# Fitting an antibody to an Acinetobacter TonB family protein

How can an antibody grip a surface where greasy and charged side chains sit side by side? This site on an Acinetobacter TonB family protein spans strands, a helix and nearby loops. Covering its hydrocarbon can pay, but burying its polar groups without partners carries a cost.

Target sequence, possibly a single domain: QWSRSPRLTVSPKDLQGEARSVVVLIEAEEKGKITNVRVTRSSGIPSLDDKVVRAVRSAKVKPYMENGVAYPSIAEQPCEVTP

Starting antibody Fv: VH: EVQLQESGPSLVKPSQTLSLTCSVTGDKRIILFISWIRKFPGNKLEYMGYIIPNNKKYYHPSLKSRISITRDTSKNQHYLQLSSVTTEDTATYYCANLLLDYWGEGTLVTVSA VL: DIVLTQSPATLSVTPGDSVSLSCRASQSYTLQVHWYQQKSHESPRLLIKYTSQRESGIPSRFSGSGSGTDFTLSINSVETEDFGMYFCQQFYYLPYTFGGGTKLEIK

In silico complex, binder last:
Amino acid sequence: QWSRSPRLTVSPKDLQGEARSVVVLIEAEEKGKITNVRVTRSSGIPSLDDKVVRAVRSAKVKPYMENGVAYPSIAEQPCEVTP
Amino acid sequence: EVQLQESGPSLVKPSQTLSLTCSVTGDKRIILFISWIRKFPGNKLEYMGYIIPNNKKYYHPSLKSRISITRDTSKNQHYLQLSSVTTEDTATYYCANLLLDYWGEGTLVTVSA
Amino acid sequence: DIVLTQSPATLSVTPGDSVSLSCRASQSYTLQVHWYQQKSHESPRLLIKYTSQRESGIPSRFSGSGSGTDFTLSINSVETEDFGMYFCQQFYYLPYTFGGGTKLEIK
């Protein structure tokens, strides 16, 4: 879950005319700040992977809460990118 | 303080399953995110895979058909199983946290008839 | 897979010398590398993370630099406790990979 969604600007050229998918592993602090992003499944286009990672790093996730206490989180996140 | 310690047999016969345990203590934000790494003779390191919360896992593609990484959070233990071993699986096996800044002591496993 | 090639394989020096260890990546994707030291019979020890950030407790004689495909670990005035293996490692794309290592040994 995002508390601030990734913002990504891509051109049709960046996508080579097709919708693309990147799967990332996201690490976040208790308050939802993203501290690390790694690619677990490449889009097949390295420059797009980089753009997705940068966009995700500037986003925030909703804190994981358990009994009113926030915890750090790690999650896999599919990211779809369309023209 | 985070501590990790590998345990298990030091000798395994070819075709058997290598089974190791990583016992962990410390910060839950670290010890629930565990990696397995091995170091072959000749100093080659291989990242084998990880386990993170919600039983999500990654396995190195070359090992995917033979590897299983699991855990029991009530015992603070993580487990590595590698089936159908050969002498090429002889290595020192380490558990570490996901970020690889805390490492166990390592355990040498020799695969020999 | 991203291949990390370390050179030289062995570096023989006298204590007090300053040295540089090279790590070259097969691809250049905003890559960062981490550096580990491993002495005989010990586990790897993280020295440098994210190319240039020294881990807490690591002496200031260790430093890292680089960008693109070329990364360097520098040791200013090698001390006797510095001899051992050094590995670079990337955490950007799975599978995570290590370099083949550089052995730092006494001349």
């Amino acid at each position: 879950q995002w508390s601030r969604s990734p913002r990504l600007t891509v051109s049709p050229k960046d996508l080579q005319g097709e919708a693309r998918s990147v799967v990332v592993l996201i690490e976040a602090e208790e308050k939802g700040k993203i501290t690390n992003v790694r690619v677990t499944r490449s889009s097949g286009i390295p420059s797009l992977d980089d753009k997705v990672v940068r966009a995700v790093r500037s986003a925030k996730v909703k804190p994981y809460m358990e009994n009113g206490v926030a915890y750090p989180s790690i999650a896999e996140q599919p990211c779809e990118v369309t023209p | 303080e985070v501590q990790l310690q590998e345990s298990g047999p030091s000798l395994v016969k070819p075709s058997q399953t290598l089974s190791l345990t990583c016992s962990v203590t410390g910060d839950k934000r670290i010890i629930l995110f565990i990696s397995w790494i091995r170091k072959f003779p000749g100093n080659k390191l291989e990242y084998m895979g990880y386990i993170i919360p919600n039983n999500k896992k990654y396995y190195h593609p070359s090992l995917k058909s033979r590897i299983s990484i699991t855990r029991d959070t009530s015992k603070n233990q993580h487990y590595l199983q590698l089936s159908s071993v050969t002498t090429e699986d002889t290595a020192t096996y380490y558990c570490a946290n996901l970020l690889l800044d805390y490492w166990g002591e390592g355990t040498l496993v020799t695969v020999s008839a | 897979d991203i291949v990390l090639t370390q050179s030289p394989a062995t570096l023989s020096v006298t204590p007090g010398d300053s040295v540089s260890l090279s790590c070259r990546a097969s691809q250049s994707y905003t890559l960062q590398v981490h550096w580990y030291q491993q002495k005989s019979h010990e586990s790897p020890r993280l020295l440098i993370k994210y190319t240039s950030q020294r881990e807490s407790g690591i002496p200031s004689r260790f430093s890292g630099s680089g960008s693109g495909t070329d990364f360097t670990l520098s040791i200013n005035s090698v001390e006797t406790e510095d001899f051992g293996m050094y590995f670079c490692q990337q955490f950007y794309y799975l599978p995570y990979t290590f370099g083949g290592g550089t052995k730092l040994e006494i001349k």

Every structure and binding effect here comes from computation, not experiment. Numbering runs sequentially along each chain. Antibody residues are labelled heavy-chain or light-chain; the rest belong to the target. Each step applies swaps to the baseline, the best design so far.

## Step 1

Which binds more strongly, the starting design or a variant with heavy-chain p.Ile30Tyr and light-chain p.Tyr29Val?

Prediction: The variant appears far stronger and becomes the baseline.

A convincing binding pose emerges where there was none. Neither new CDR1 side chain touches the target consistently, so contacts do not explain the gain. The pair may act indirectly, through loop shape.

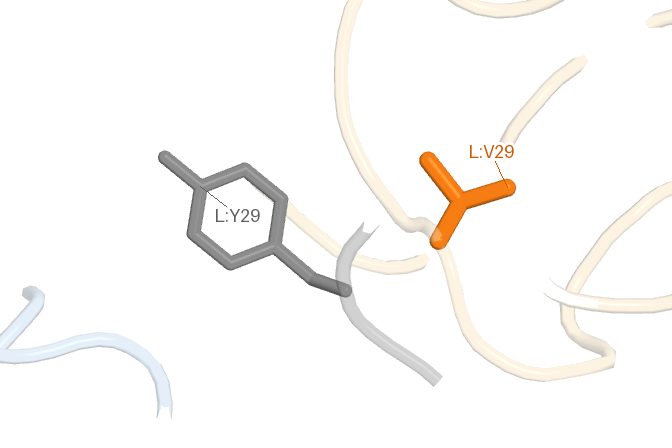
Light-chain p.Tyr29Val, with the old binder overlaid on the new pose, old side chain gray and new orange; target residues, blue in these close-ups, are too distant to appear. The close-ups each come from a single predicted structure, whose polar contacts are dashed; a bond that most other predictions lack is treated as absent in the text.

## Step 2

How does affinity change with heavy-chain p.Lys28Pro and p.Lys56Thr plus light-chain p.Tyr93Val?

Prediction: Affinity falls sharply.

Light-chain Tyr93, in CDR3, rests against target Val39 and Asp49 and hydrogen-bonds to the latter. Valine only grazes Ser42, and the antibody repositions, losing its bonds to Asn36 and Val37. Both heavy-chain positions make little or no contact, so the tyrosine is the likeliest cause.

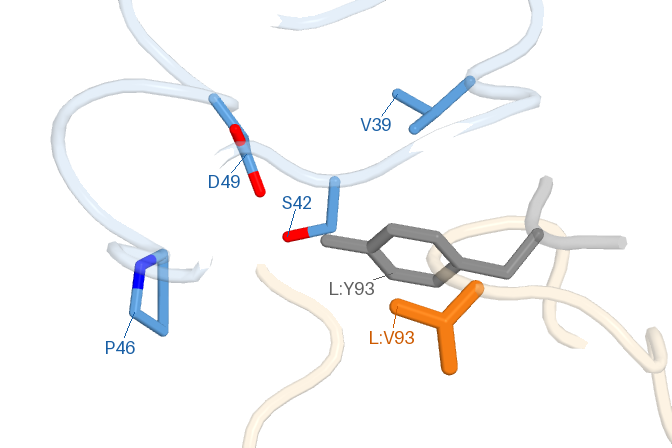
Light-chain p.Tyr93Val beside target Val39, Ser42, Pro46 and Asp49.

## Step 3

True or false: heavy-chain p.Tyr50Asn with light-chain p.Gln32Asp and p.Phe91Leu costs binding.

Prediction: True, much binding is lost.

No reliable pose remains. In the baseline, light-chain Gln32 hydrogen-bonds to target Asn36 and the Val37 backbone, light-chain Phe91 leans on Arg38, and heavy-chain Tyr50 brushes Leu25, Thr40 and Glu76. Any of the three replacements could be responsible.

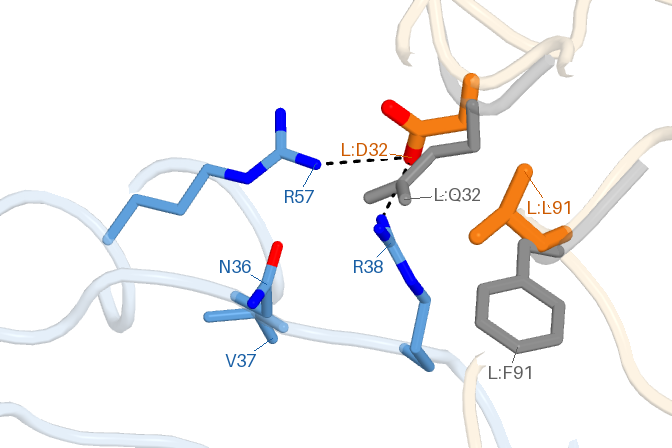
Light-chain p.Gln32Asp and p.Phe91Leu near target Asn36, Val37, Arg38 and Arg57.

## Step 4

Is heavy-chain p.Tyr50Val with light-chain p.Tyr50Leu and p.Leu94Ile an upgrade for binding?

Prediction: No, it is a large downgrade.

The model again cannot place the antibody with confidence. Light-chain Tyr50 normally covers target Asn36, and light-chain Leu94 meets Thr40. Removing two aromatic rings may leave gaps, but the swaps cannot be judged separately.

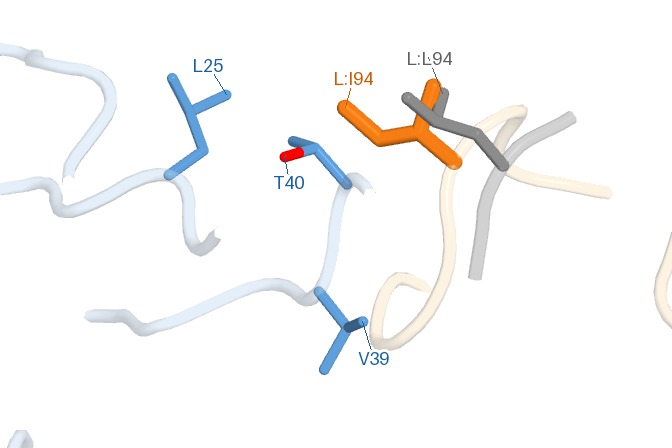
Light-chain p.Leu94Ile near target Leu25, Val39 and Thr40.

## Step 5

Does a variant with heavy-chain p.Lys28Pro and light-chain p.Leu94Ala bind more or less avidly than the baseline?

Prediction: Less avidly.

Light-chain Ala94 still meets target Thr40 and adds a backbone hydrogen bond to Val39, while the proline stays off the target. Elsewhere, heavy-chain Pro53 leaves Ile74 and light-chain Tyr96 loses its bond to Arg38. Those indirect losses may outweigh the additions.

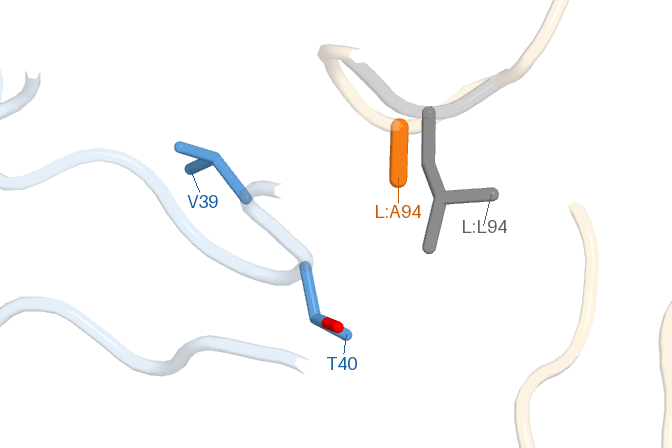
Light-chain p.Leu94Ala beside target Val39 and Thr40.

## Step 6

Does heavy-chain p.Tyr50Arg with light-chain p.Gln32Arg and p.Tyr50Gln leave less affinity?

Prediction: Yes, far less.

There is no trustworthy pose. Both light-chain contacts with target Asn36 are altered at once, and an arginine near target Arg38 could be repelled, though neither explanation is tested alone.

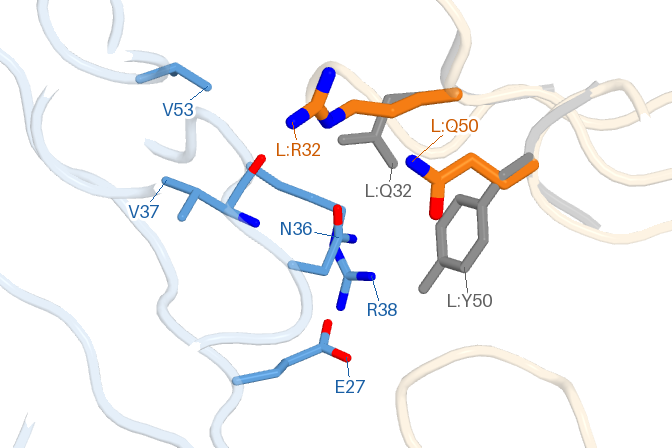
Light-chain p.Gln32Arg and p.Tyr50Gln, overlaid on the earlier pose, near target Glu27, Asn36, Val37 and Arg38.

## Step 7

Which ranks higher for binding, light-chain p.Tyr93Asn or the baseline?

Prediction: The baseline, by a wide margin.

Asparagine hydrogen-bonds to the target's Ser42 backbone but gives up Val39 and Asp49. As in step 2, the antibody moves and lets go of Asn36 and Val37. This lone swap suggests that tyrosine's ring and hydroxyl steady the whole arrangement.

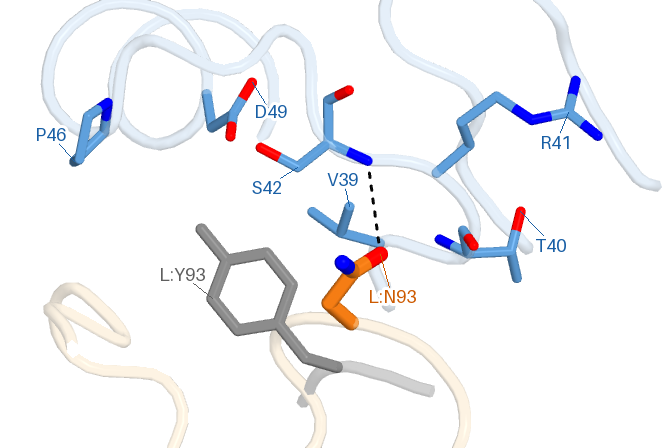
Light-chain p.Tyr93Asn near target Val39, Ser42 and Asp49.

## Step 8

What happens to affinity with light-chain p.Gln32Tyr?

Prediction: It holds about steady, so the glutamine stays.

Tyrosine keeps a hydrogen bond to the target's Val37 backbone and lies against Val37 and Arg38. However, the Asn36 bond goes, and light-chain Phe91 parts from Arg38. Gains and losses seem to cancel.

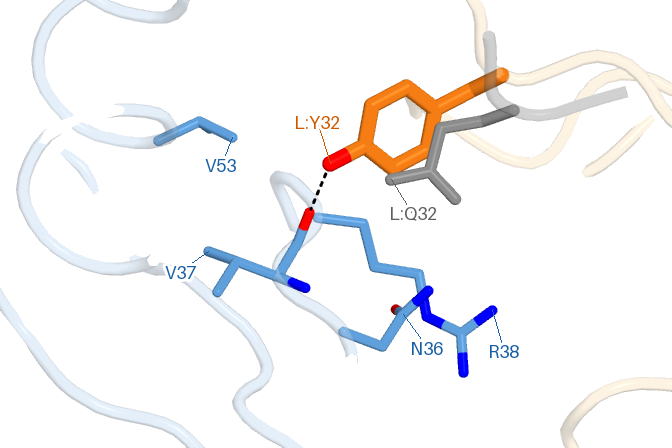
Light-chain p.Gln32Tyr beside target Asn36, Val37 and Arg38.

## Step 9

True or false: heavy-chain p.Arg29Gln with light-chain p.Tyr93His weakens binding.

Prediction: True, and severely.

The pose becomes uncertain. Heavy-chain Arg29 forms a salt bridge with target Glu30 and touches Pro72; neutral glutamine cannot supply that bridge. Histidine is aromatic but shorter than tyrosine, and may not reach Asp49. Either swap could contribute.

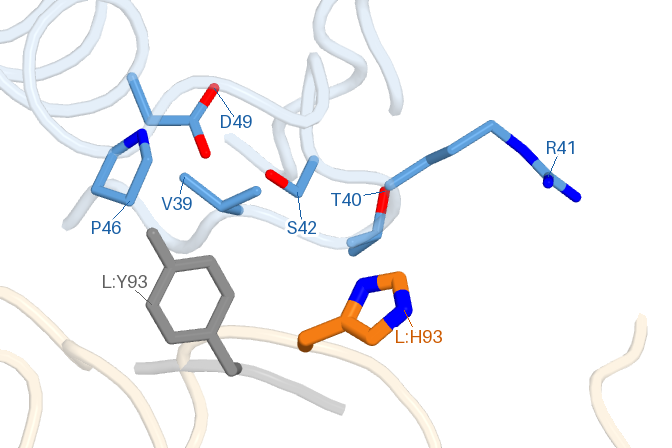
Light-chain p.Tyr93His near target Val39, Ser42 and Asp49.

## Step 10

Is heavy-chain p.Leu98Phe an upgrade for binding?

Prediction: Yes, and it becomes the baseline.

This CDR3 leucine touches only target Ile74, whereas phenylalanine reaches Leu25 too, plausibly covering more of the hydrophobic strand surface. Light-chain Phe91 also gains a backbone hydrogen bond to Arg38. The improvement comes despite losing the Glu30 salt bridge and light-chain Tyr96's bond to Arg38.

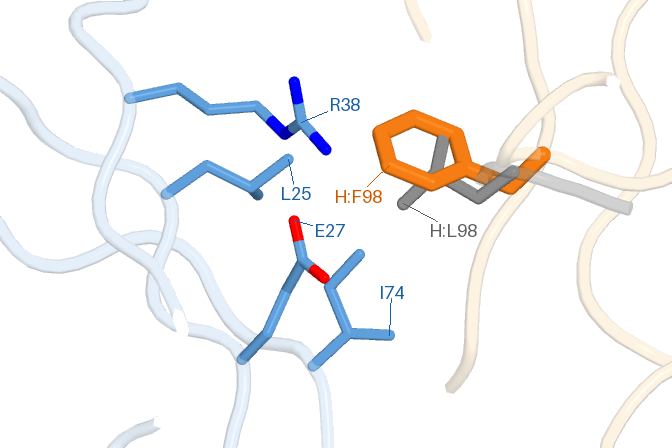
Heavy-chain p.Leu98Phe among target Leu25, Glu27, Arg38 and Ile74.

## Step 11

Does light-chain p.Phe91Asp bind more or less avidly than the baseline?

Prediction: About equally, so it is not adopted.

Aspartate forms a salt bridge with target Arg38, but the backbone hydrogen bond disappears. The Glu30 bridge returns, while light-chain Tyr92 and Tyr93 each lose a contact. Charge pairing may only repay these losses and the cost of stripping water from a carboxylate.

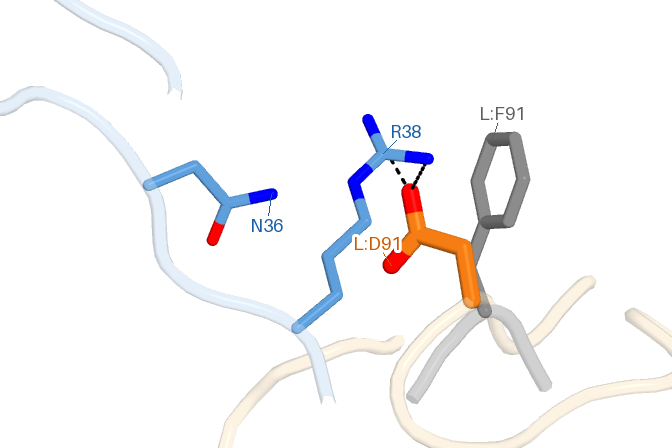
Light-chain p.Phe91Asp beside target Asn36 and Arg38.

## Step 12

Does heavy-chain p.Phe33Gln with light-chain p.Tyr93Val retain less affinity?

Prediction: Yes, much less.

The glutamine preserves contact with target Ile74 and hydrogen-bonds to its backbone. The valine, however, keeps none of tyrosine's contacts with Val39, Ser42 and Asp49, and the antibody settles differently. Given step 7, the missing tyrosine is the main suspect.

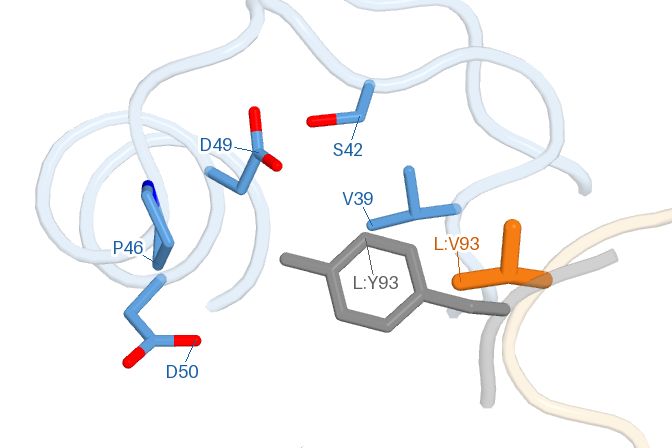
Light-chain p.Tyr93Val near target Val39, Ser42, Asp49 and Asp50.

## Step 13

Rank light-chain p.Tyr92Thr against the baseline: which binds more strongly?

Prediction: The baseline is far stronger.

The variant has no dependable pose. Light-chain Tyr92 links strand and helix: it nestles against target Arg38, Val39 and Val53, pairs backbones with Val39, and hydrogen-bonds to Asp50. Threonine has a hydroxyl but is probably too short for that span.

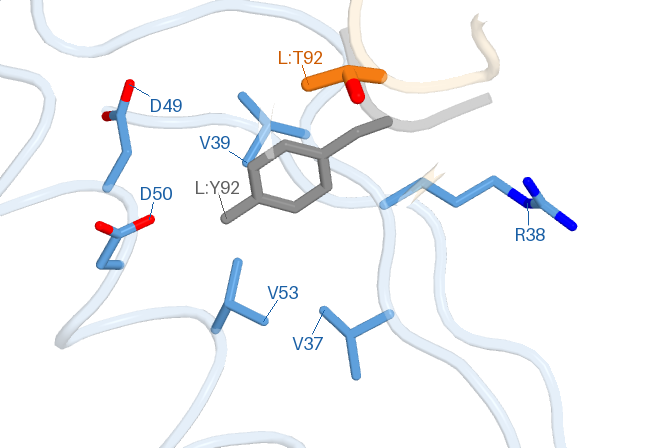
Light-chain p.Tyr92Thr near target Arg38, Val39, Asp50 and Val53.

## Step 14

How does affinity respond to light-chain p.Tyr92Trp?

Prediction: It drops steeply.

Tryptophan preserves the packing and the backbone bond but loses the hydrogen bond to target Asp50. Heavy-chain Pro53 also slips off Ile74. Aromatic bulk appears insufficient; together with step 13, this suggests a need for a hydroxyl held at tyrosine's reach.

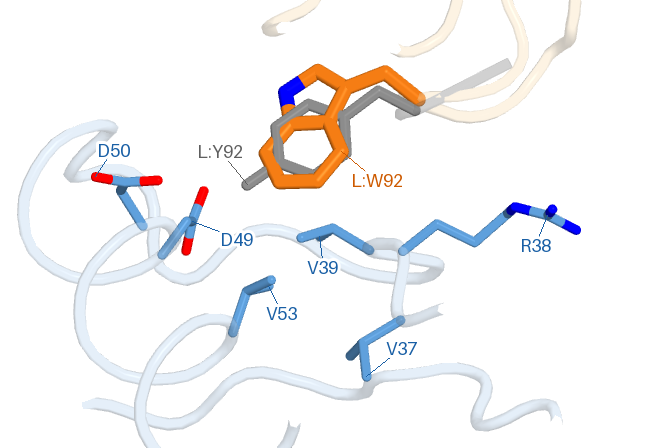
Light-chain p.Tyr92Trp near target Arg38, Val39, Asp50 and Val53.

## Step 15

True or false: heavy-chain p.Ile52Arg sacrifices some binding.

Prediction: True, binding is lost.

This CDR2 position trades contact with target Ile74 for a salt bridge with Glu76. Heavy-chain Pro53 and Phe98 lose Ile74 as well. The charge pair apparently cannot compensate for breaking up that hydrophobic cluster.

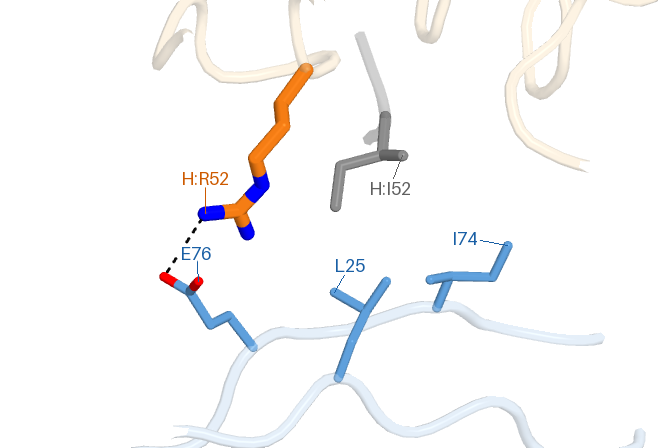
Heavy-chain p.Ile52Arg near target Leu25, Ile74 and Glu76.

## Step 16

Is heavy-chain p.Phe33Lys and p.Leu99His with light-chain p.Phe91Asp an upgrade for binding?

Prediction: Yes, and all three swaps enter the baseline.

The lysine keeps contact with target Ile74, presumably through its hydrocarbon stem. Histidine hydrogen-bonds to Glu27, which leucine only skimmed. Aspartate forms a salt bridge with Arg38, this time keeping the backbone bond. Since aspartate alone is neutral in step 11, the gain probably needs at least one heavy-chain swap.

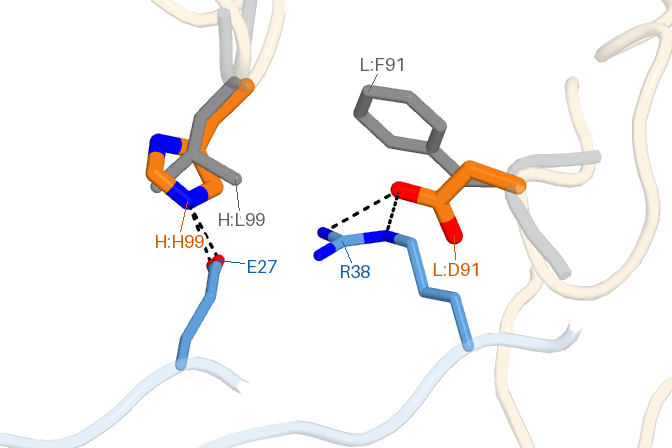
Light-chain p.Phe91Asp and heavy-chain p.Leu99His beside target Glu27 and Arg38.

## Step 17

Does light-chain p.Leu94Phe bind more or less avidly than the baseline?

Prediction: About equally; the leucine is kept.

Contact with target Thr40 gives way to a backbone hydrogen bond with Val39, and heavy-chain Tyr50 settles against Leu25. The exchange looks even.

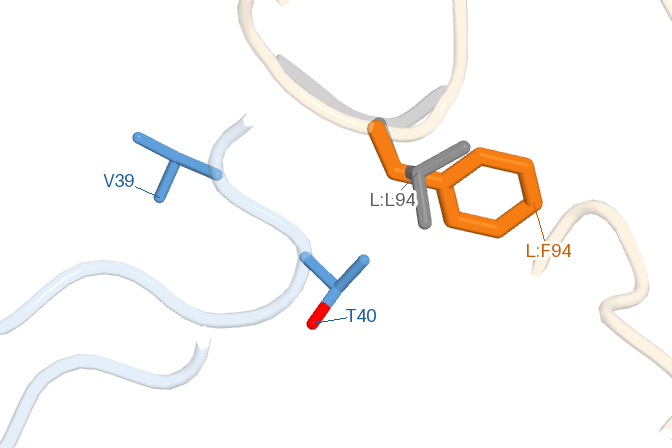
Light-chain p.Leu94Phe beside target Val39 and Thr40.

## Step 18

Does heavy-chain p.Phe98Arg with light-chain p.Tyr92Val leave less affinity?

Prediction: Yes, far less.

Arginine gives up phenylalanine's hold on target Leu25, Arg38 and Ile74, only brushing Glu27 and Arg38. Valine keeps the backbone bond to Val39 but loses the side-chain contacts with Val39, Asp50 and Val53. Both losses probably matter, and new heavy-chain contacts at Tyr71 and Pro72 do not offset them.

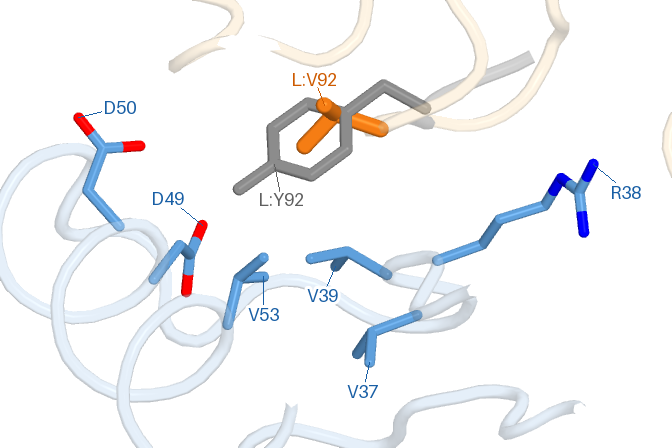
Light-chain p.Tyr92Val near target Val39, Asp50 and Val53.

## What this target wants

The best design comes from step 16, with a confidently modelled interface and predicted binding far above the start. It carries heavy-chain p.Ile30Tyr, p.Phe33Lys, p.Leu98Phe and p.Leu99His, and light-chain p.Tyr29Val and p.Phe91Asp.

Final sequence: VH: EVQLQESGPSLVKPSQTLSLTCSVTGDKRYILKISWIRKFPGNKLEYMGYIIPNNKKYYHPSLKSRISITRDTSKNQHYLQLSSVTTEDTATYYCANFHLDYWGEGTLVTVSA VL: DIVLTQSPATLSVTPGDSVSLSCRASQSVTLQVHWYQQKSHESPRLLIKYTSQRESGIPSRFSGSGSGTDFTLSINSVETEDFGMYFCQQDYYLPYTFGGGTKLEIK

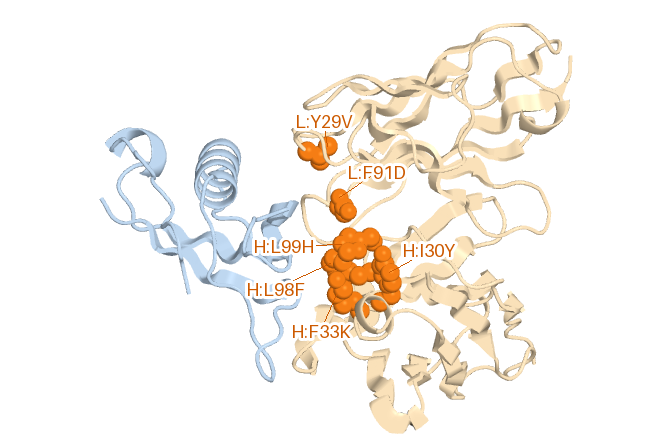
The final complex, with the target pale blue, the binder pale orange and side chains changed from the start as orange spheres.

The predictions most clearly favor tyrosines at light-chain 92 and 93, lying against target Val39 and hydrogen-bonding to Asp50 and Asp49, respectively. They also favor hydrophobic cover for Ile74 and Leu25: heavy-chain Phe98 spans both, while heavy-chain Ile52, Pro53 and Lys33 surround Ile74.

Polar partners complete the modelled interface. Heavy-chain His99 meets Glu27 and light-chain Asp91 meets Arg38, a combination favored alongside heavy-chain Lys33. Light-chain Gln32 and Tyr50 hydrogen-bond to Asn36. There is some latitude, since light-chain 32 accepts tyrosine and light-chain 94 accepts phenylalanine.

The predictions argue against replacing light-chain Tyr92 or Tyr93, even with another aromatic, and against trading the Ile74 cluster for a salt bridge. They also suggest keeping the opening pair, heavy-chain Tyr30 and light-chain Val29, whose joint benefit needs no direct contact.